# Side-chain swaps in a minibinder against pyrrolidone-carboxylate peptidase

The target is a bacterial pyrrolidone-carboxylate peptidase.

Target sequence: MTGPVALVTGSKPFAGLPTNPAELLLPFLDGMMVDGITIIARATPVSRTGLPDHLPALVAEHRPVFVLALGLALGAPDIRIETIAVNACHFAIPDNEGVRPLGGEPIEPGGPAARMASWDAGAVVEAILAQDIPARRSFHAGTHLCNLTLYTYLGALEALGLASPCGFLHLPYLPEQIVWLMRQRGNQPGSAQSSPLELPSMALETQLTAVRAALGALARQAIACGAVPASPPLSSEELLP

Starting binder sequence: SGLTEEDKEELKDIFEEEPDHIALQILQGMENIFSLEDIIEALKEIAEDNPELKEKIEKVLKEFIKKVEESR

Predicted complex (target, then binder):
Amino acid sequence: MTGPVALVTGSKPFAGLPTNPAELLLPFLDGMMVDGITIIARATPVSRTGLPDHLPALVAEHRPVFVLALGLALGAPDIRIETIAVNACHFAIPDNEGVRPLGGEPIEPGGPAARMASWDAGAVVEAILAQDIPARRSFHAGTHLCNLTLYTYLGALEALGLASPCGFLHLPYLPEQIVWLMRQRGNQPGSAQSSPLELPSMALETQLTAVRAALGALARQAIACGAVPASPPLSSEELLP
Amino acid sequence: SGLTEEDKEELKDIFEEEPDHIALQILQGMENIFSLEDIIEALKEIAEDNPELKEKIEKVLKEFIKKVEESR
């Protein structure tokens, strides 16, 4: 009998950045076991046109007992535990294929105005704070592909009748990304005076600790709410002395 | 029991940064977390403390209340 799996996804790099902490975390998560639940970690494309098909296909393939999506929140000083996804696209920057909706176009025409993330956000916040990592719940995941990812996952789980807790963690910049941005913006010879770059960051190891804490909280919820299937009755073979 | 100071700051930022219809959708989602009364009280506080946002908050709040009443 194959044991229960959970799905963790992280966005590929976007906005001209060479890296994304959401993707960089995935090798440390893929295959880990949390309370008997195996983590399947997958990178996702930064594509408005591709994600609405890609994300439901991942859910259908793996039938996960919980889902955690990871994404970069430009300029955030803390970990954001997202609670609401809205049915709107308003892209401040284009996706990796140049698509940039500007009118609040629905993710799913005719779909609900908002979907509530199904994870216990309070438990996730407390689990991360217990690691001395700053975190807070958020009710605005933006109107870009992070928000689209959460909205689409929630719809996909509902369509398949899966009671799996689902949420989204928004992650700060890495210090290395700040250094990269400083080299792109502030070090050009002959430039006009540049303002100091005052962007916050959080080391990848700290972000990994936060994500592991969130996975623990999600696993406990999935078990408690019955998303993890009940074990079948023991067969006579399993009861043999 | 209501919105925390962090919640109110995020709500203020939403009204500064987002178009009216997106702010409205967020309020509709927030009703799953907070009571209508707590949302209204927070928005009135933000409008009082931030006069530049008052007109937008009042417009969106009026539409929000209308949608809540229509769903009953």

All structures and binding effects described here are computed, not measured in a laboratory.

## The binder's first two helices

The first variant, K12R in helix 1, is predicted to be neutral. Neither lysine nor arginine holds a contact with the target, so the starting design remains the parent sequence on which the next swaps are made.

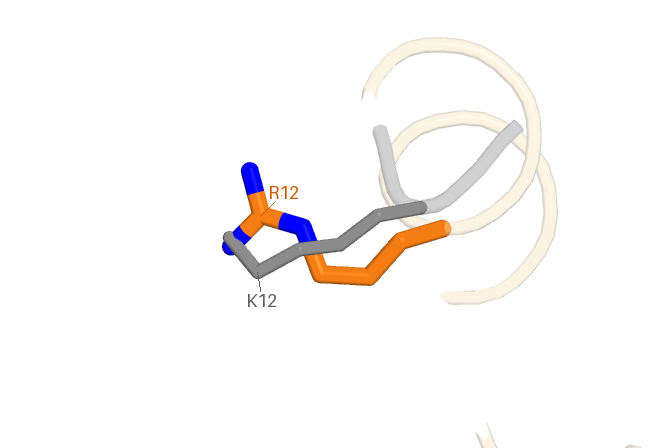
K12R, with the old side chain gray and the new one orange; target residues, blue in close-ups, are too distant to appear here. These views use one predicted model apiece and draw its polar contacts as dashes; the text goes by what most predictions agree on, which may be fewer bonds.

With A23I and I33M together in helix 2, predicted affinity increases. Position 23 has no lasting target contact before or after. At 33, isoleucine rests against target I84 and M116; methionine keeps both and also reaches target T83, R137 and F139. The longer, flexible chain probably fits this surface better, though the swaps are not tested separately. Both enter the parent sequence.

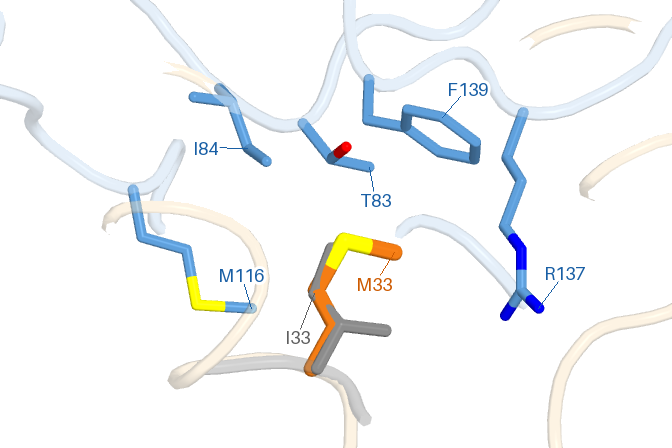
I33M among target T83, I84, M116, R137 and F139.

## Around target F139 and M116

Pairing D7G with E10S in helix 1 is predicted to be strongly deleterious. In the parent sequence, binder D7 forms a salt bridge with target R137, and binder E10 forms one with target R136. E10 also hydrogen-bonds to target S138 and the backbone of F139 and H140, and both acids lie against F139. The variant cannot be placed reliably on the target, plausibly because glycine and serine lack the charge and reach for this network.

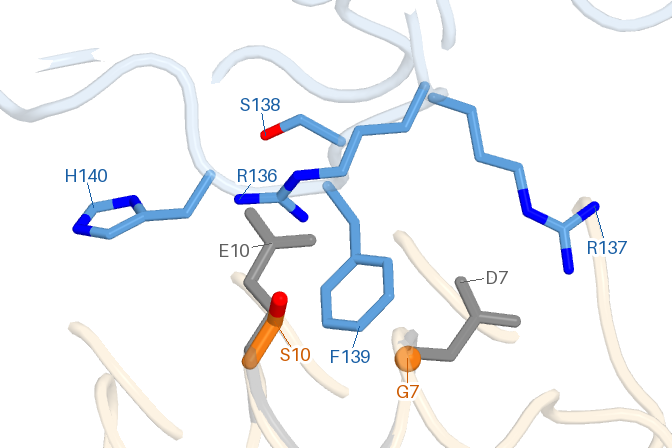
D7G and E10S laid onto the parent's pose, beside target R136 through H140.

The E10A and L11F variant comes out far behind in the prediction. Alanine gives up the glutamate's polar bonds and only grazes target R136, while binder M33 loses target R137. The new phenylalanine meets target F139, which leucine does not steadily touch in the parent sequence, but that added packing is evidently not enough.

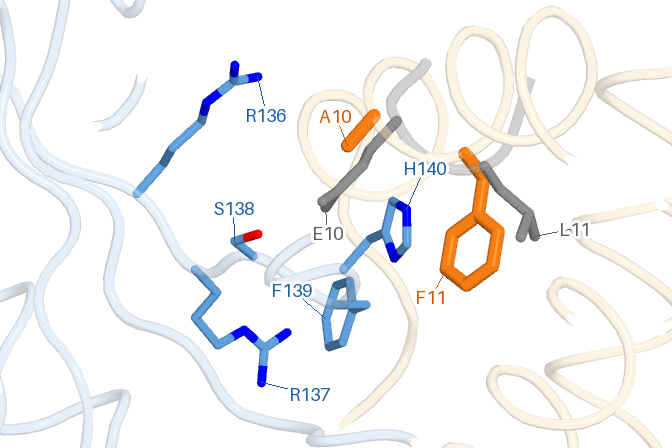
E10A and L11F beside target R136 through H140.

Predicted affinity decreases sharply with Q25W and M33H in helix 2. Tryptophan spreads over target V86, N87, A88 and A113 but loses glutamine's hydrogen bonds to the backbone of N87 and A113. The more polar histidine retains only target T83 and M116, and binder M30 comes off target I84. Either swap could be responsible.

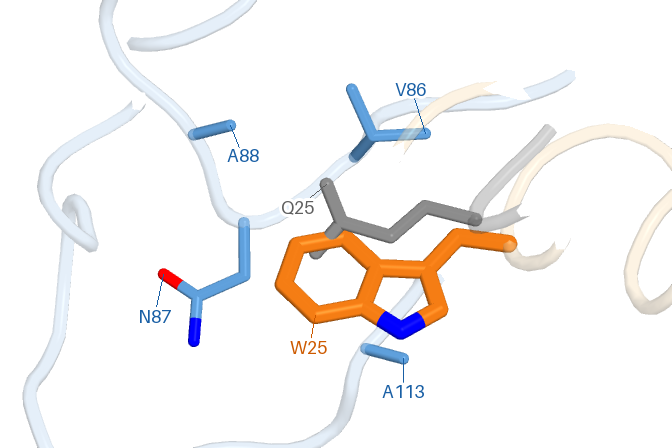
Q25W against target V86, N87, A88 and A113.

Combining E10Y and M33Q also causes a large decrease in predicted affinity. No dependable bound arrangement emerges, so the new contacts are unknown. The likely trouble is that one swap removes the carboxylate near target S138 while the other puts an amide where methionine covered the hydrophobic target residues I84 and M116.

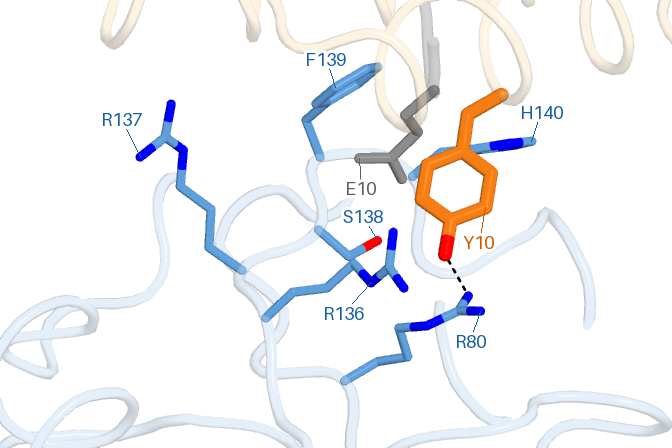
E10Y with target R80 and R136 through H140.

The next variant, E10D with I22L, falls far behind in the prediction. Aspartate keeps its hold on target F139 but loses R136, S138 and the H140 backbone. In helix 2, leucine preserves the contact with target T143 and adds V86. Since the visible losses are at binder position 10, I suspect that length matters there as well as charge.

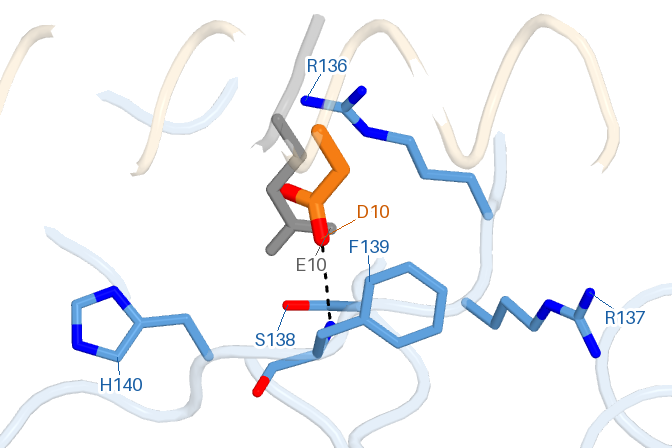
E10D next to target R136 through H140.

On its own, I26V in helix 2 leaves predicted affinity essentially unchanged. Valine sits against target H140 as isoleucine does, suggesting that the extra carbon adds little. The parent sequence keeps I26.

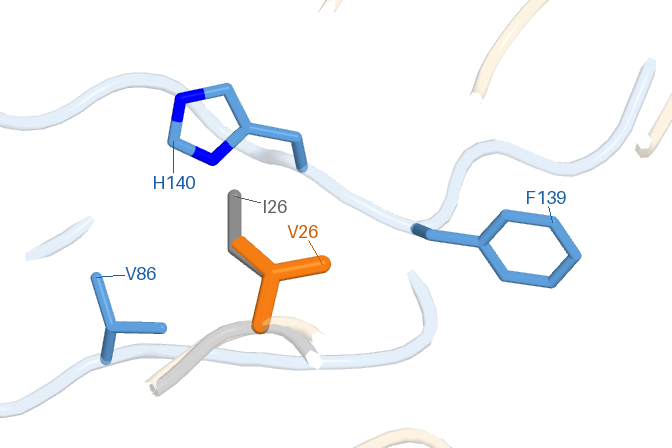
I26V near target V86, F139 and H140.

D7V together with N32Y is predicted to be highly deleterious. Valine cannot make aspartate's salt bridge to target R137, and tyrosine adds bulk late in helix 2, where asparagine touches target M116. The modelled placement is too uncertain to show which matters more.

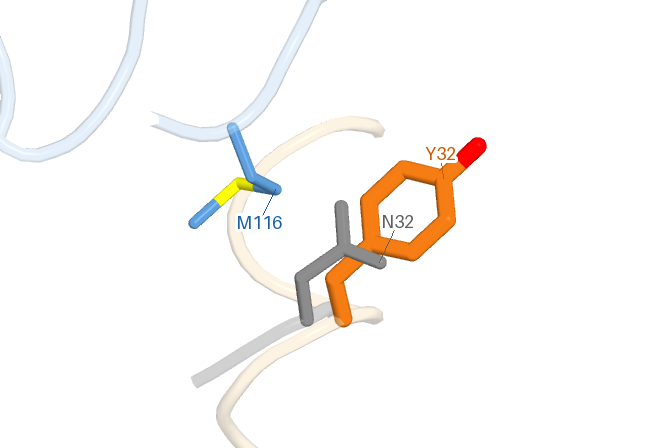
N32Y beside target M116.

For E10V plus E18S, predicted affinity decreases steeply. Valine touches target R136 and F139 but makes none of glutamate's polar bonds. In the loop after helix 1, serine still hydrogen-bonds to target H140, although it no longer packs there. A new contact between binder I26 and target F139 does not rescue the pair.

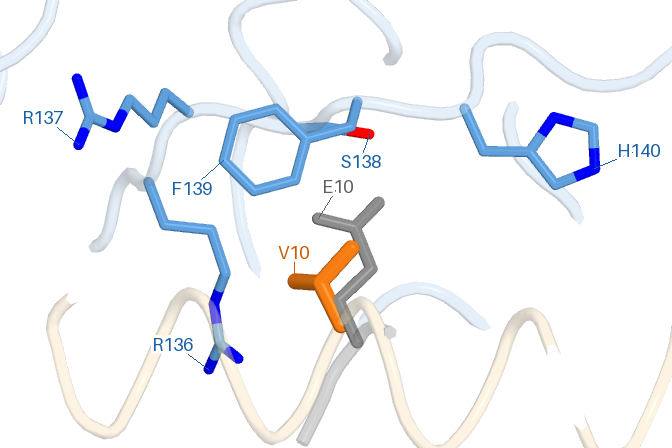
E10V facing target R136 through H140.

The single swap M33V comes out behind in the prediction. Valine reaches only target M116, abandoning T83, I84, R137 and F139. This isolates binder position 33 and supports the idea that methionine's reach is useful.

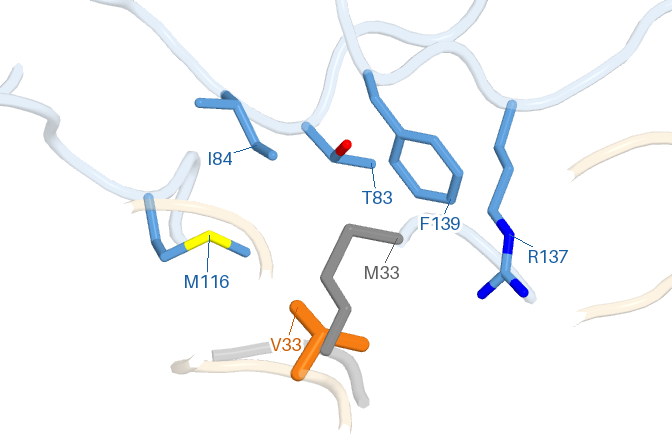
M33V with target T83, I84, M116, R137 and F139.

Introducing E10L and N32L is predicted to be deleterious. Binder L10 lies against target S138 and F139 without hydrogen bonds, while L32 extends from target M116 to A114 and R115. Elsewhere, binder I22 gains target H90, but binder E18, Q25 and M30 lose their packing against target H140, V86 and I84, respectively. The new hydrophobic contacts seem a poor trade for these losses.

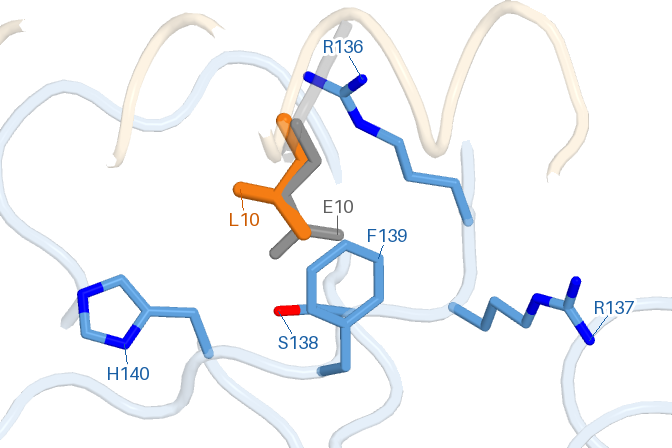
E10L alongside target R136 through H140.

D7I with Q28E lands far behind in the prediction. Isoleucine removes the charge that pairs with target R137, whereas the replaced glutamine in helix 2 only brushes target A113. That points toward binder position 7, but without a trustworthy model of this complex it remains an inference. The parent sequence still carries only A23I and I33M.

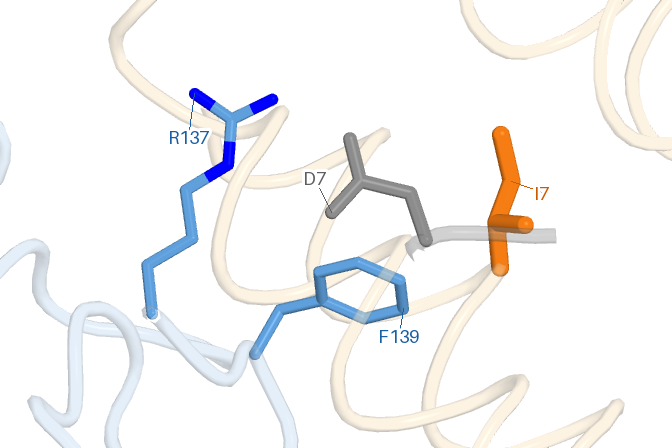
D7I superimposed on the parent's pose, with target R137 and F139.

## Helix 2 and the neighbouring target loops

Predicted affinity increases with H21S in helix 2 and I40T in helix 3. The histidine just skims target G103 and G104, and serine makes no stable contact. Neither residue at binder position 40 engages the target. The contacts do not explain the gain, and both swaps join the parent sequence.

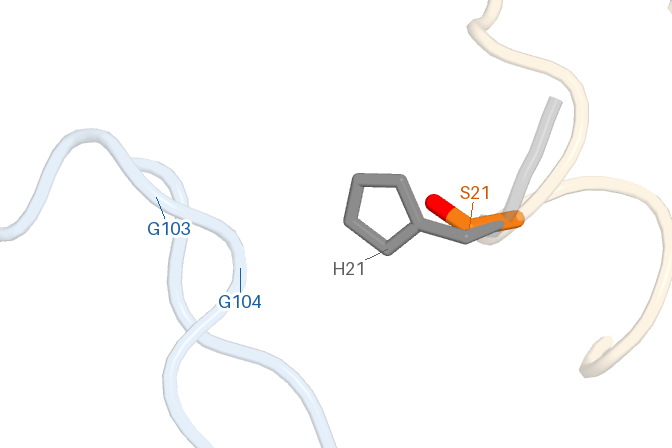
H21S near target G103 and G104.

Q25M alone is predicted to be beneficial and is carried forward. Methionine gives up glutamine's hydrogen bonds to the target backbone at N87 and A113, keeps the packing against V86 and A113, and adds A88. A flexible, nonpolar chain apparently suits these small hydrophobic residues. Tryptophan also reached target A88, but its effect cannot be separated from that of M33H.

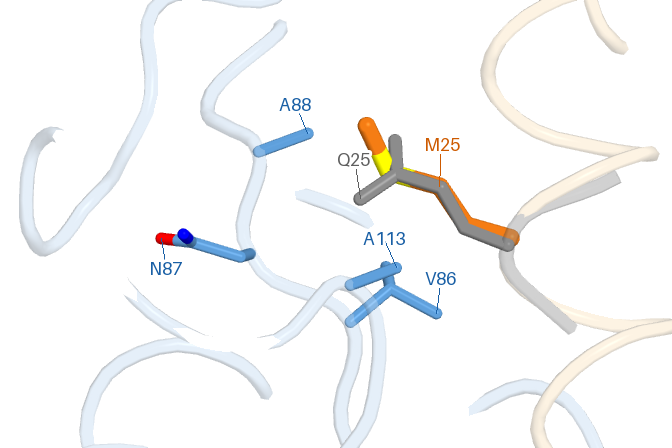
Q25M against target V86, N87, A88 and A113.

The E18Q and G29A variant comes out level in the prediction. Glutamine stays against target H140 but loses the hydrogen bond. In helix 2, alanine settles onto target I84, which glycine scarcely reached, while binder M30 loses that same residue. Packing against target R137 passes from binder M33 to F34. The gains and losses may cancel, and neither swap is kept.

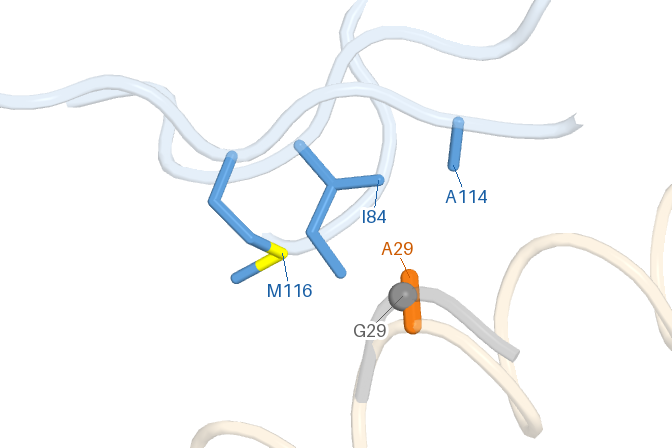
G29A near target I84, A114 and M116.

## The whole interface

The best design carries H21S, A23I, Q25M, I33M and I40T. It comes out far ahead of the start in the prediction, and its interface is modelled with confidence.

Final binder sequence: SGLTEEDKEELKDIFEEEPDSIILMILQGMENMFSLEDITEALKEIAEDNPELKEKIEKVLKEFIKKVEESR

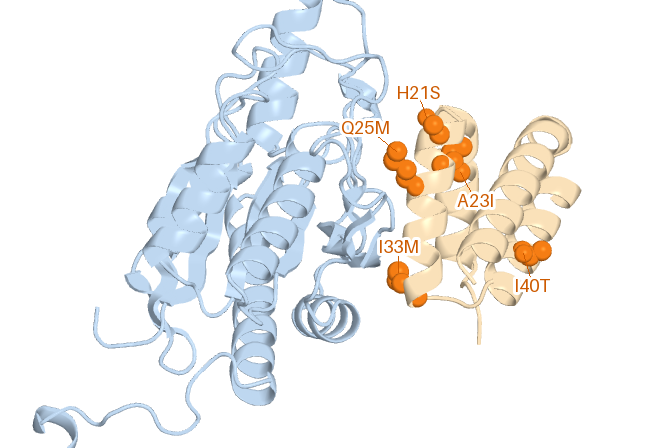
The final complex, with the target pale blue, the binder pale orange and side chains that differ from the start as orange spheres.

The predictions favor a binder with two acids in helix 1: D7 to pair with target R137, and E10 to hydrogen-bond with target S138 and the F139 backbone. The E10 salt bridge to target R136 appears along the way but not in the final model. Every variant replacing either acid falls behind, even with aspartate at 10, although each also carries a second swap.

In helix 2, they favor long, flexible, hydrophobic side chains: M25 over target V86, A88 and A113, and M33 spanning target I84, M116 and F139. Binder M30, N32 and F34 surround the latter patch, while binder I14, E18 and I26 cover target H140, with valine tolerated at 26. The predictions argue against removing or shortening the helix 1 acids and against a short side chain at 33. Polar residues at 33 also look unfavorable, though that evidence comes only from paired swaps.